Designing a minibinder against a DUF4286 family protein

A methionine projects from a helix at the centre of this binding site, and both a helix and the loops of the starting binder gather around it. The target is a DUF4286 family protein from an Actinomycetes bacterium, and the binder is a miniprotein of 67 residues. All structures and all gains or losses in binding described here come from computation, not experiment.

Target sequence: MAATAMLIVQVDIDPEREDEFNRWYDDEHVPEKQATKGFYSARRFKHFTVPHRYLAIYEVENGDLVTNPEYMTQAQSEWSTSIMQAWRDWDRNVWVELSAS

Starting binder: MIDFDKLTEDQAYVAFIYVLEELGEDYSPFELSEENTEEMKRIVREAAEKSPHLRELLEKKPIYPNV

Here is the predicted structure of the unmutated complex.
Amino acid sequence: MAATAMLIVQVDIDPEREDEFNRWYDDEHVPEKQATKGFYSARRFKHFTVPHRYLAIYEVENGDLVTNPEYMTQAQSEWSTSIMQAWRDWDRNVWVELSAS
Amino acid sequence: MIDFDKLTEDQAYVAFIYVLEELGEDYSPFELSEENTEEMKRIVREAAEKSPHLRELLEKKPIYPNV
């Protein structure tokens, strides 16, 4: 397997925009990531007990792929910009596989 | 109004790049890291305090990383 890192994003979404947030994630955001070189998988999860809390996990080739300046400041669509303003809390983390070296 | 103290590490990095790009300055010596985050926040805060233009830029742009 060529992936050596994981990009993990957790979001608490404004309940009023939750349906739109899930459509955006499934229809635009995840497909965009899957078409990006070095993204090998995408899986989304809903928190087991906390309402409106979601998780996305991407296996990626390496940590630099998703932490470099070009990636971090990549232009967002109008839909992405609008939906991200409805994020009430969020966390983005990149984890590197210990055995990949 | 941006609360610079509440920016995450990723948000501070994005805001920092926006500011340095607008000023035409080189951000390449600064890496996304916990170590650099407080300095990046300080630079962004000072820039916004001294320049109405940069304050307006930061208020208009979404300060979110590509997630």
């Amino acid at each position: 397997m060529a992936a050596t890192a994981m990009l993990i994003v957790q979001v608490d979404i404004d309940p009023e925009r939750e349906d739109e947030f899930n459509r955006w994630y499934d229809d635009e955001h995840v497909p965009e990531k899957q078409a990006t070189k070095g993204f090998y998988s995408a899986r989304r999860f809903k928190h087991f007990t906390v309402p409106h809390r979601y998780l996305a996990i991407y296996e990626v080739e390496n940590g630099d792929l998703v932490t470099n300046p070009e990636y971090m400041t990549q232009a967002q669509s109008e839909w992405s910009t609008s939906i991200m303003q409805a994020w009430r809390d969020w966390d983005r983390n990149v984890w590197v596989e210990l055995s990949a070296s | 109004m941006i609360d610079f103290d509440k920016l995450t590490e990723d948000q501070a990095y994005v805001a920092f790049i926006y500011v340095l790009e607008e000023l035409g300055e080189d951000y390449s010596p600064f890496e996304l890291s916990e170590e650099n985050t407080e300095e990046m926040k300080r630079i962004v805060r000072e820039a916004a305090e001294k320049s109405p233009h940069l304050r307006e830029l930061l208020e208009k742009k979404p300060i979110y990383p590509n997630v």

The methionine is target M72, with P69 and T73 nearby in the same helical region and W90 and R92 on a strand. The binder meets this surface chiefly with its first helix and its C-terminal tail. Each variant is built from and compared with the template, the best design so far, which at first is the starting binder. Changes are always in the binder.

1. The first variant combines I17->M, L32->S and Y64->E. In the template, I17 of the first helix rests on target P69 and T73, loop residue L32 on target T67 and M72, and tail residue Y64 on target M84. The modelled interaction gets much weaker, and no reliable pose emerges. Putting polar groups in place of two side chains that cover methionines plausibly costs hydrophobic contact, but the three changes cannot be judged separately.

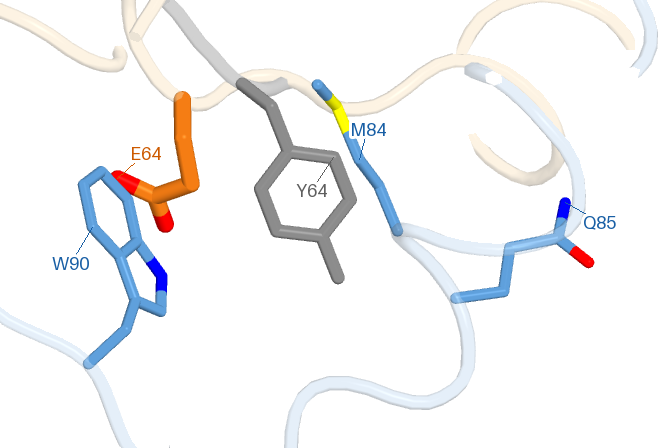
The Y64->E change beside target M84, Q85 and W90, with the old side chain in gray, the new one in orange and target residues in blue, as in all the close-ups. Here and below, any dashes link polar atoms that lie close in one sampled model; some don't hold up in repeat predictions, and the text doesn't count them.

2. Y13->F removes the hydroxyl from a ring in the first helix that lies against target P69 and M72. Predicted binding is essentially unchanged, and the template stays. F13 keeps the same partners, although binder L32 slips off target M72. The hydroxyl appears dispensable, as expected if the ring does the work against the proline and methionine.

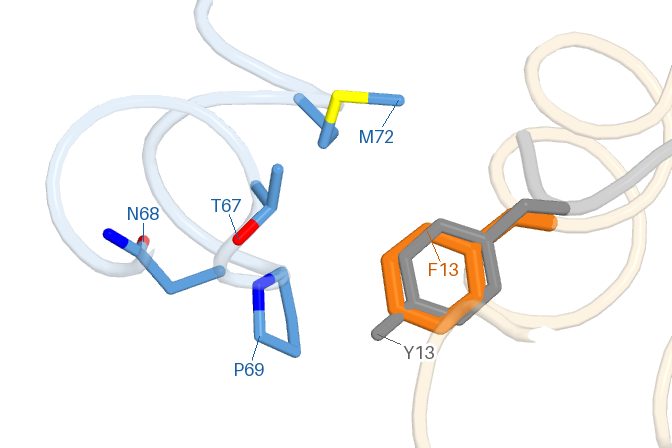
The Y13->F change with target T67, N68, P69 and M72.

3. N66->D alters a closely engaged tail residue. N66 hydrogen-bonds to target K33 and the backbone of Y71, fits against target Y71, M72 and Q74, and makes a main-chain hydrogen bond with M72. The modelled interaction weakens, leaving the binder without a dependable placement. A carboxylate might seem a good partner for a lysine, but aspartate lacks the amide NH2 that can donate to a backbone carbonyl. Losing that donor, and confining a charge, may outweigh any attraction.

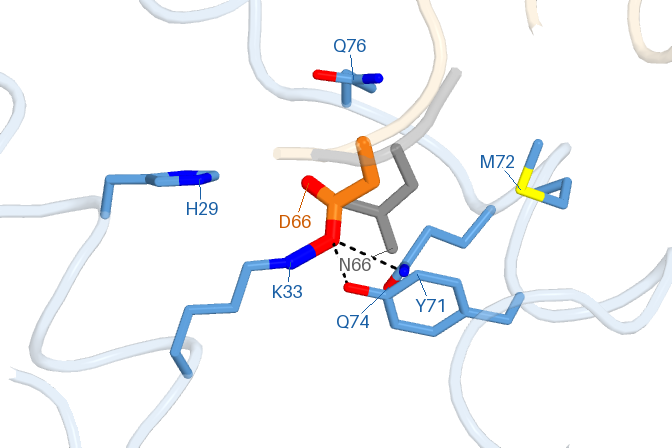
The N66->D change with target H29, K33, Y71, M72, Q74 and Q76.

4. Y18->F, P62->G and P65->N come together. Y18 in the first helix touches target T73, while in the tail P62 meets target T81 and P65 nestles against target M72, W90 and R92. The computed interaction is far weaker, and the pose becomes uncertain. Replacing two prolines should loosen the tail and remove nonpolar surface, a possible explanation that this variant cannot assign to any one change.

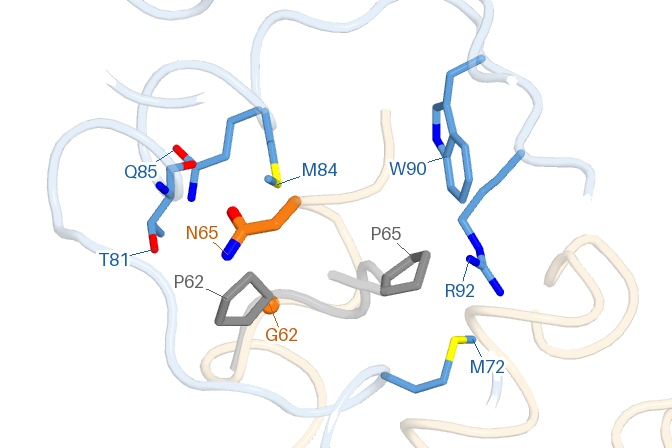
The P65->N and P62->G changes, laid onto the template's pose, with target M72, T81, M84, Q85, W90 and R92.

5. The next changes are V44->I, P65->Y and V67->I. V44, in the second helix, has no lasting contact with the target; P65 sits against target M72, W90 and R92, and the terminal V67 touches target W87. Predicted binding falls sharply, with no trustworthy arrangement of the complex. A tyrosine may be too bulky for the space that proline occupies, although either isoleucine could also contribute.

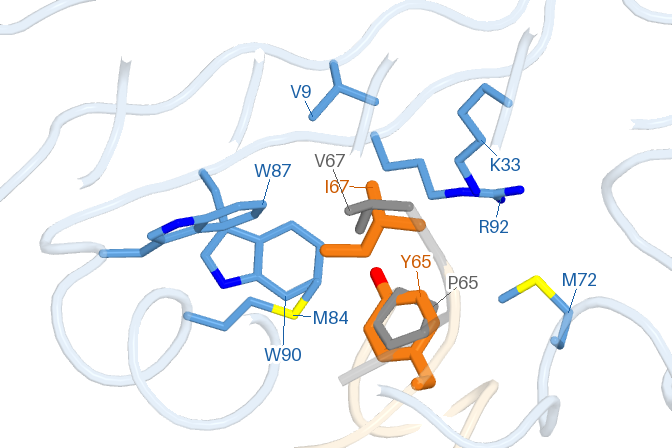
The V67->I and P65->Y changes with target V9, K33, M72, M84, W87, W90 and R92.

6. This variant carries D10->K, I17->L and P62->L. D10, in the first helix, lies against target M72 and R92 and forms a salt bridge with the arginine. I17 contacts target P69 and T73, and P62 contacts target T81. The modelled interaction becomes much weaker, and the binder finds no convincing pose. Lysine would turn an attraction to target R92 into a repulsion, which makes it a natural suspect, but its effect is not isolated.

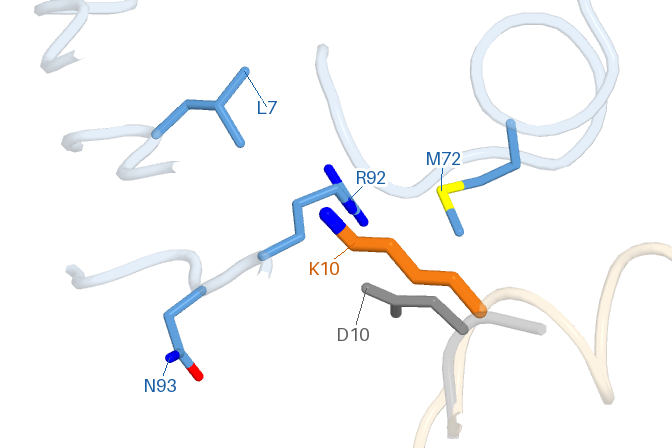
The D10->K change, laid onto the template's pose, with target L7, M72, R92 and N93.

7. Y13->S puts a small polar side chain in place of the ring that covers target P69 and M72. The result is a weaker predicted interaction and no reliable pose. Serine offers a hydroxyl without a ring, the converse of phenylalanine, and probably leaves this nonpolar patch uncovered.

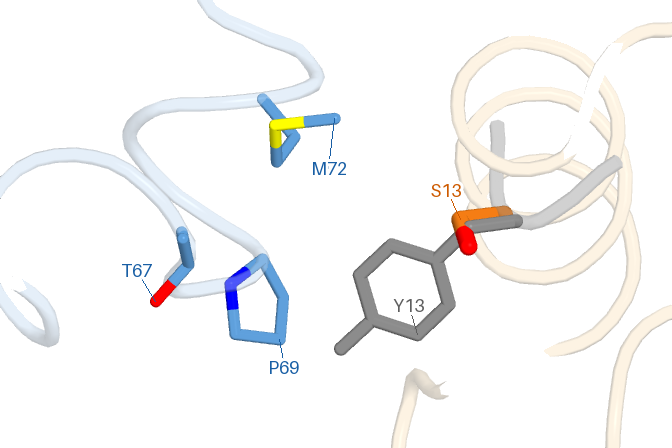
The Y13->S change with target T67, P69 and M72.

8. Y13->L presents an aliphatic side chain to the same target pair, P69 and M72. The modelled interaction again weakens, and the placement is uncertain. Since phenylalanine is tolerated, hydrophobicity alone seems insufficient. The reach and flat face of an aromatic ring probably matter, and such rings commonly pair well with proline rings and methionine sulfur.

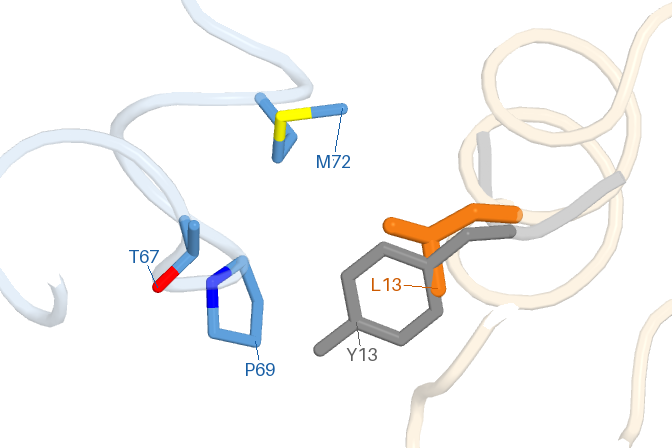
The Y13->L change with target T67, P69 and M72.

9. V67->F enlarges the binder's last residue, which so far touches only target W87. The modelled interaction gets stronger, and this variant becomes the template. F67 reaches target V9, M84, W90 and R92 as well as W87, and binder N66 gains a backbone hydrogen bond to target R92. Binder L32 loses contact with target M72, and binder P62 with target T81. The ring appears to fill a largely hydrophobic pocket that valine only borders, more than offsetting those losses.

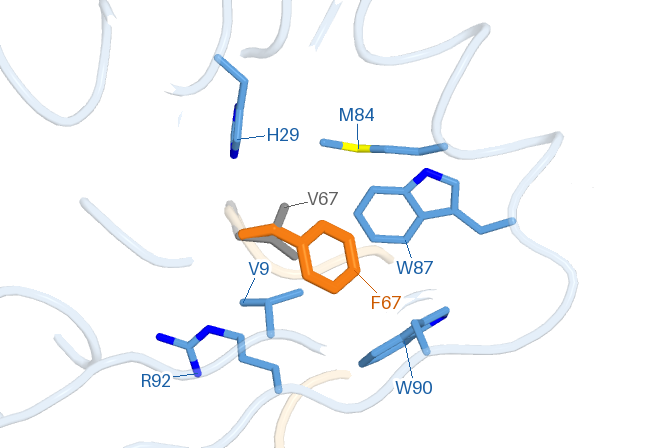
The V67->F change with target V9, H29, M84, W87, W90 and R92.

10. F4->Y, Y18->R and L32->Y are made together. F4, near the N-terminus, has no regular target partner; Y18 touches target T73, and L32 now touches only target T67. Predicted binding strengthens, and all three changes pass into the template. Y32 spans target T67 and M72, whereas Y4 and R18 make no persistent contact and binder V14 draws away from target T73. Another aromatic ring on the central methionine is an appealing explanation, though the gain belongs to the set as a whole.

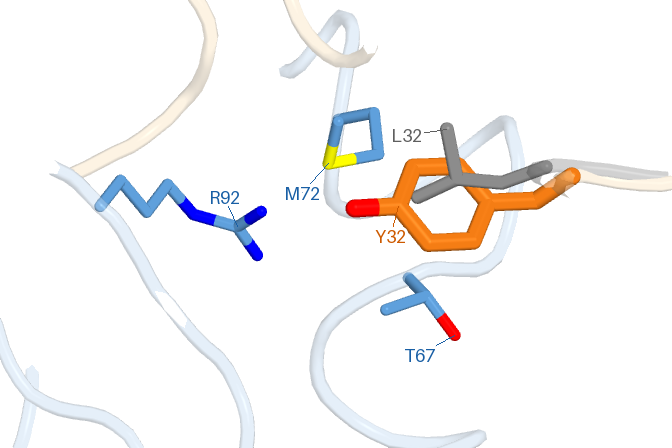
The L32->Y change with target T67, M72 and R92.

11. N66->S shortens the tail residue whose side chain hydrogen-bonds to target K33 and the backbone of Y71. The computed interaction is weaker, so asparagine stays. S66 retains the bond to target K33, the backbone bonds with M72 and R92, and the surrounding packing, and it adds a hydrogen bond to target Q74. The bond to the target's Y71 backbone disappears. Together with the aspartate result, this suggests that the position needs a donor with the reach of the asparagine amide.

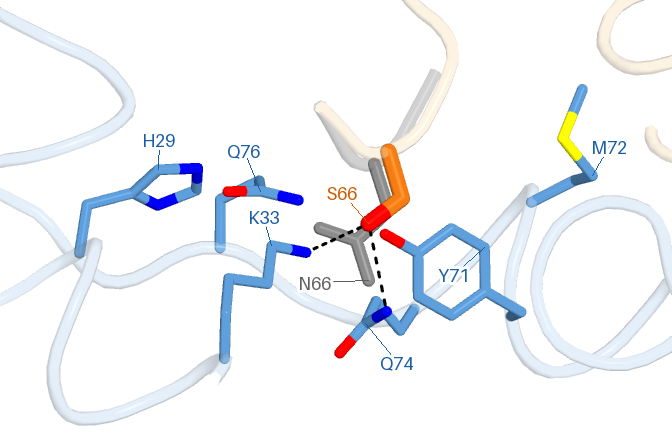
The N66->S change with target H29, K33, Y71, M72, Q74 and Q76.

12. D10->W, Y32->L and P65->D alter three residues around target M72. D10 also forms the salt bridge with target R92, Y32 also touches target T67, and P65 also leans on target R92. The modelled interaction suffers a large loss, and no credible pose remains. The salt bridge, an aromatic ring and the proline's rigidity are all removed at once, so their shares are unknown. An aspartate at 65 does not rescue the combination, despite the nearby arginine.

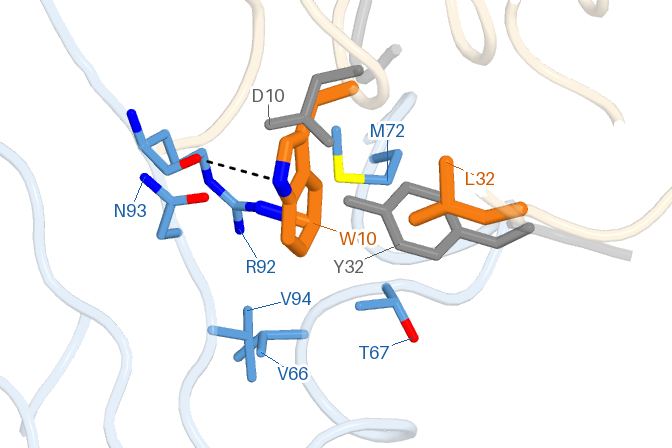
The D10->W and Y32->L changes with target V66, T67, M72, R92, N93 and V94.

13. Y13->E places a carboxylate where the ring meets target P69 and M72. Predicted binding is much weaker. E13 only grazes target T67 and M72, binder Y32 loses both of those partners, and binder D10 no longer packs against target R92, although binder V14 regains target T73. A charged group probably suits this nonpolar patch poorly, and the wider losses suggest that the ring at 13 also helps to seat its neighbours.

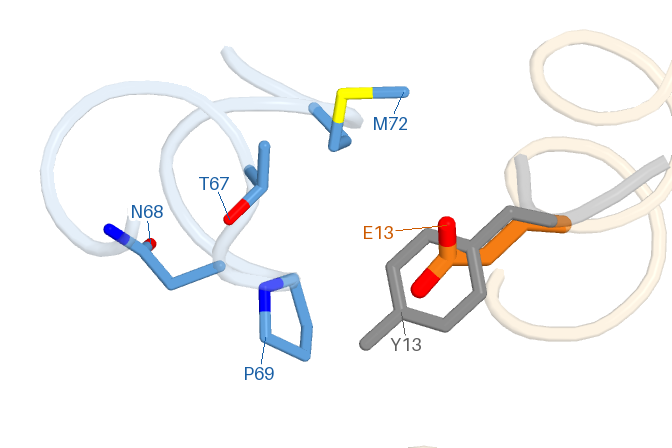
The Y13->E change with target T67, N68, P69 and M72.

14. E9->Q neutralizes a residue in the first helix that has no sustained contact with the target. The modelled interaction grows stronger, and Q9 enters the template. The glutamine makes no sustained contact either, so the contacts do not explain the gain. An effect on overall charge or on the helix itself is possible.

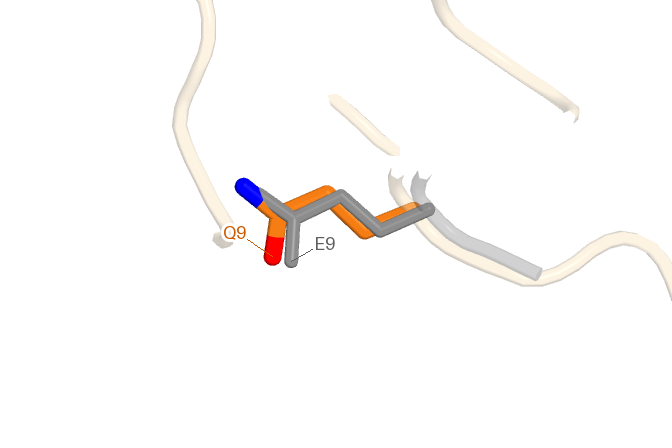
The E9->Q change, with no target residue close enough to be drawn.

15. F16->I replaces another residue of the first helix that lacks a regular target partner. The computed interaction holds about level, and the template keeps F16. I16 likewise stays clear of the target, while binder Y32 loses its contact with target M72. That this loss has little apparent cost is a reason for caution in crediting Y32 for the gain in variant 10.

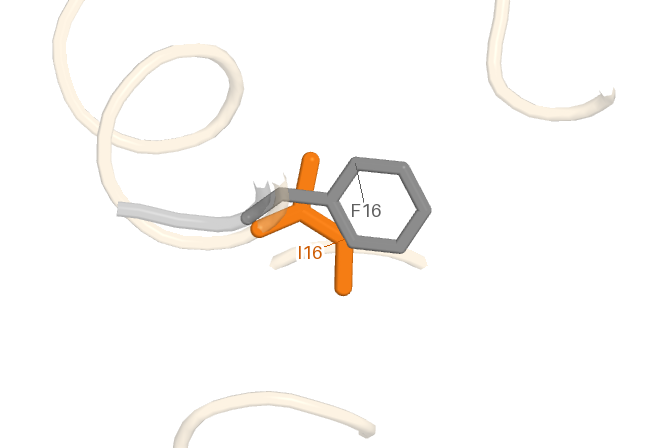
The F16->I change, with no target residue close enough to be drawn.

16. F67->L exchanges the terminal ring, lodged among target V9, M84, W87, W90 and R92, for a branched aliphatic group. The modelled interaction gets far weaker. L67 keeps these partners except M84, and binder N66 loses its backbone bond to target R92, while binder Y64 gains a hydrogen bond to the backbone of target M84. Like valine, leucine seems to fill the pocket less fully than phenylalanine, and the flat ring may also hold the adjacent backbone in position.

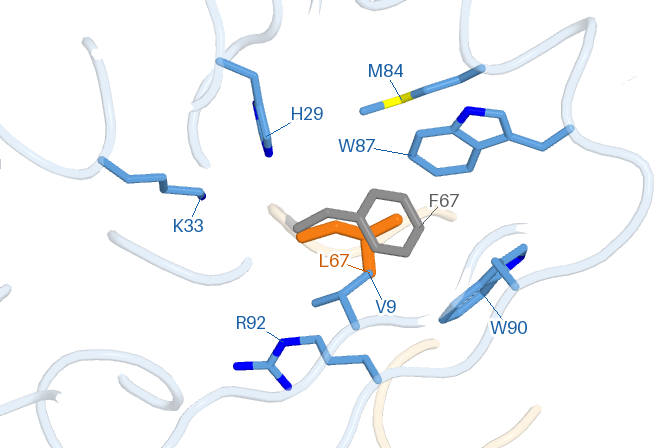
The F67->L change with target V9, H29, K33, M84, W87, W90 and R92.

The best design overall is variant 14, which carries F4->Y, E9->Q, Y18->R, L32->Y and V67->F. Its predicted interaction is much stronger than that of the starting binder, and its interface is modelled with confidence.

Final binder: MIDYDKLTQDQAYVAFIRVLEELGEDYSPFEYSEENTEEMKRIVREAAEKSPHLRELLEKKPIYPNF

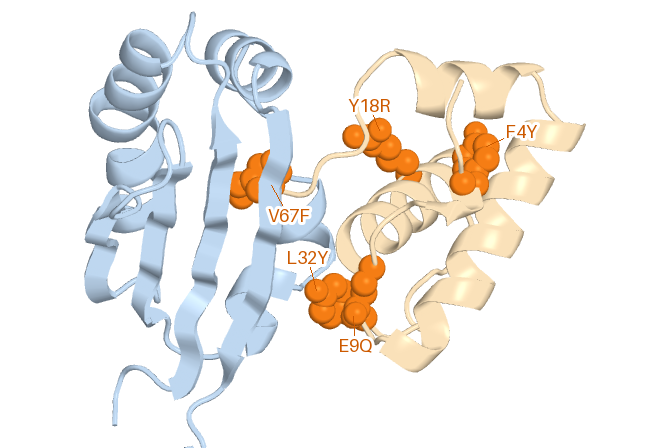
The whole final complex, with the target in pale blue, the binder in pale orange and the side chains that differ from the start as orange spheres.

For this target, the predictions favor two aromatic anchors and a well-placed amide. Binder position 67 does best with phenylalanine in the pocket formed by target V9, M84, W87, W90 and R92. Position 13 takes tyrosine or phenylalanine over target P69 and M72. Position 66 favors asparagine, which in the final model hydrogen-bonds to target K33, Q76 and the Y71 backbone while its main chain bonds with target M72 and R92.

The supporting positions are less certain, because they change only in combination. The favored design keeps binder D10 paired with target R92, I17 on target P69 and T73, Y32 on target T67 and M72, Y64 on target M84 and W90, and P65 against target M72, W90 and R92. Glutamine at 9 is also favored, for no evident reason at the interface. The predictions argue against smaller aliphatic side chains at 67, against leucine, serine or glutamate at 13, and against aspartate or serine at 66. They also counsel care with D10 and P65, since every variant that replaces either has a much weaker modelled interaction.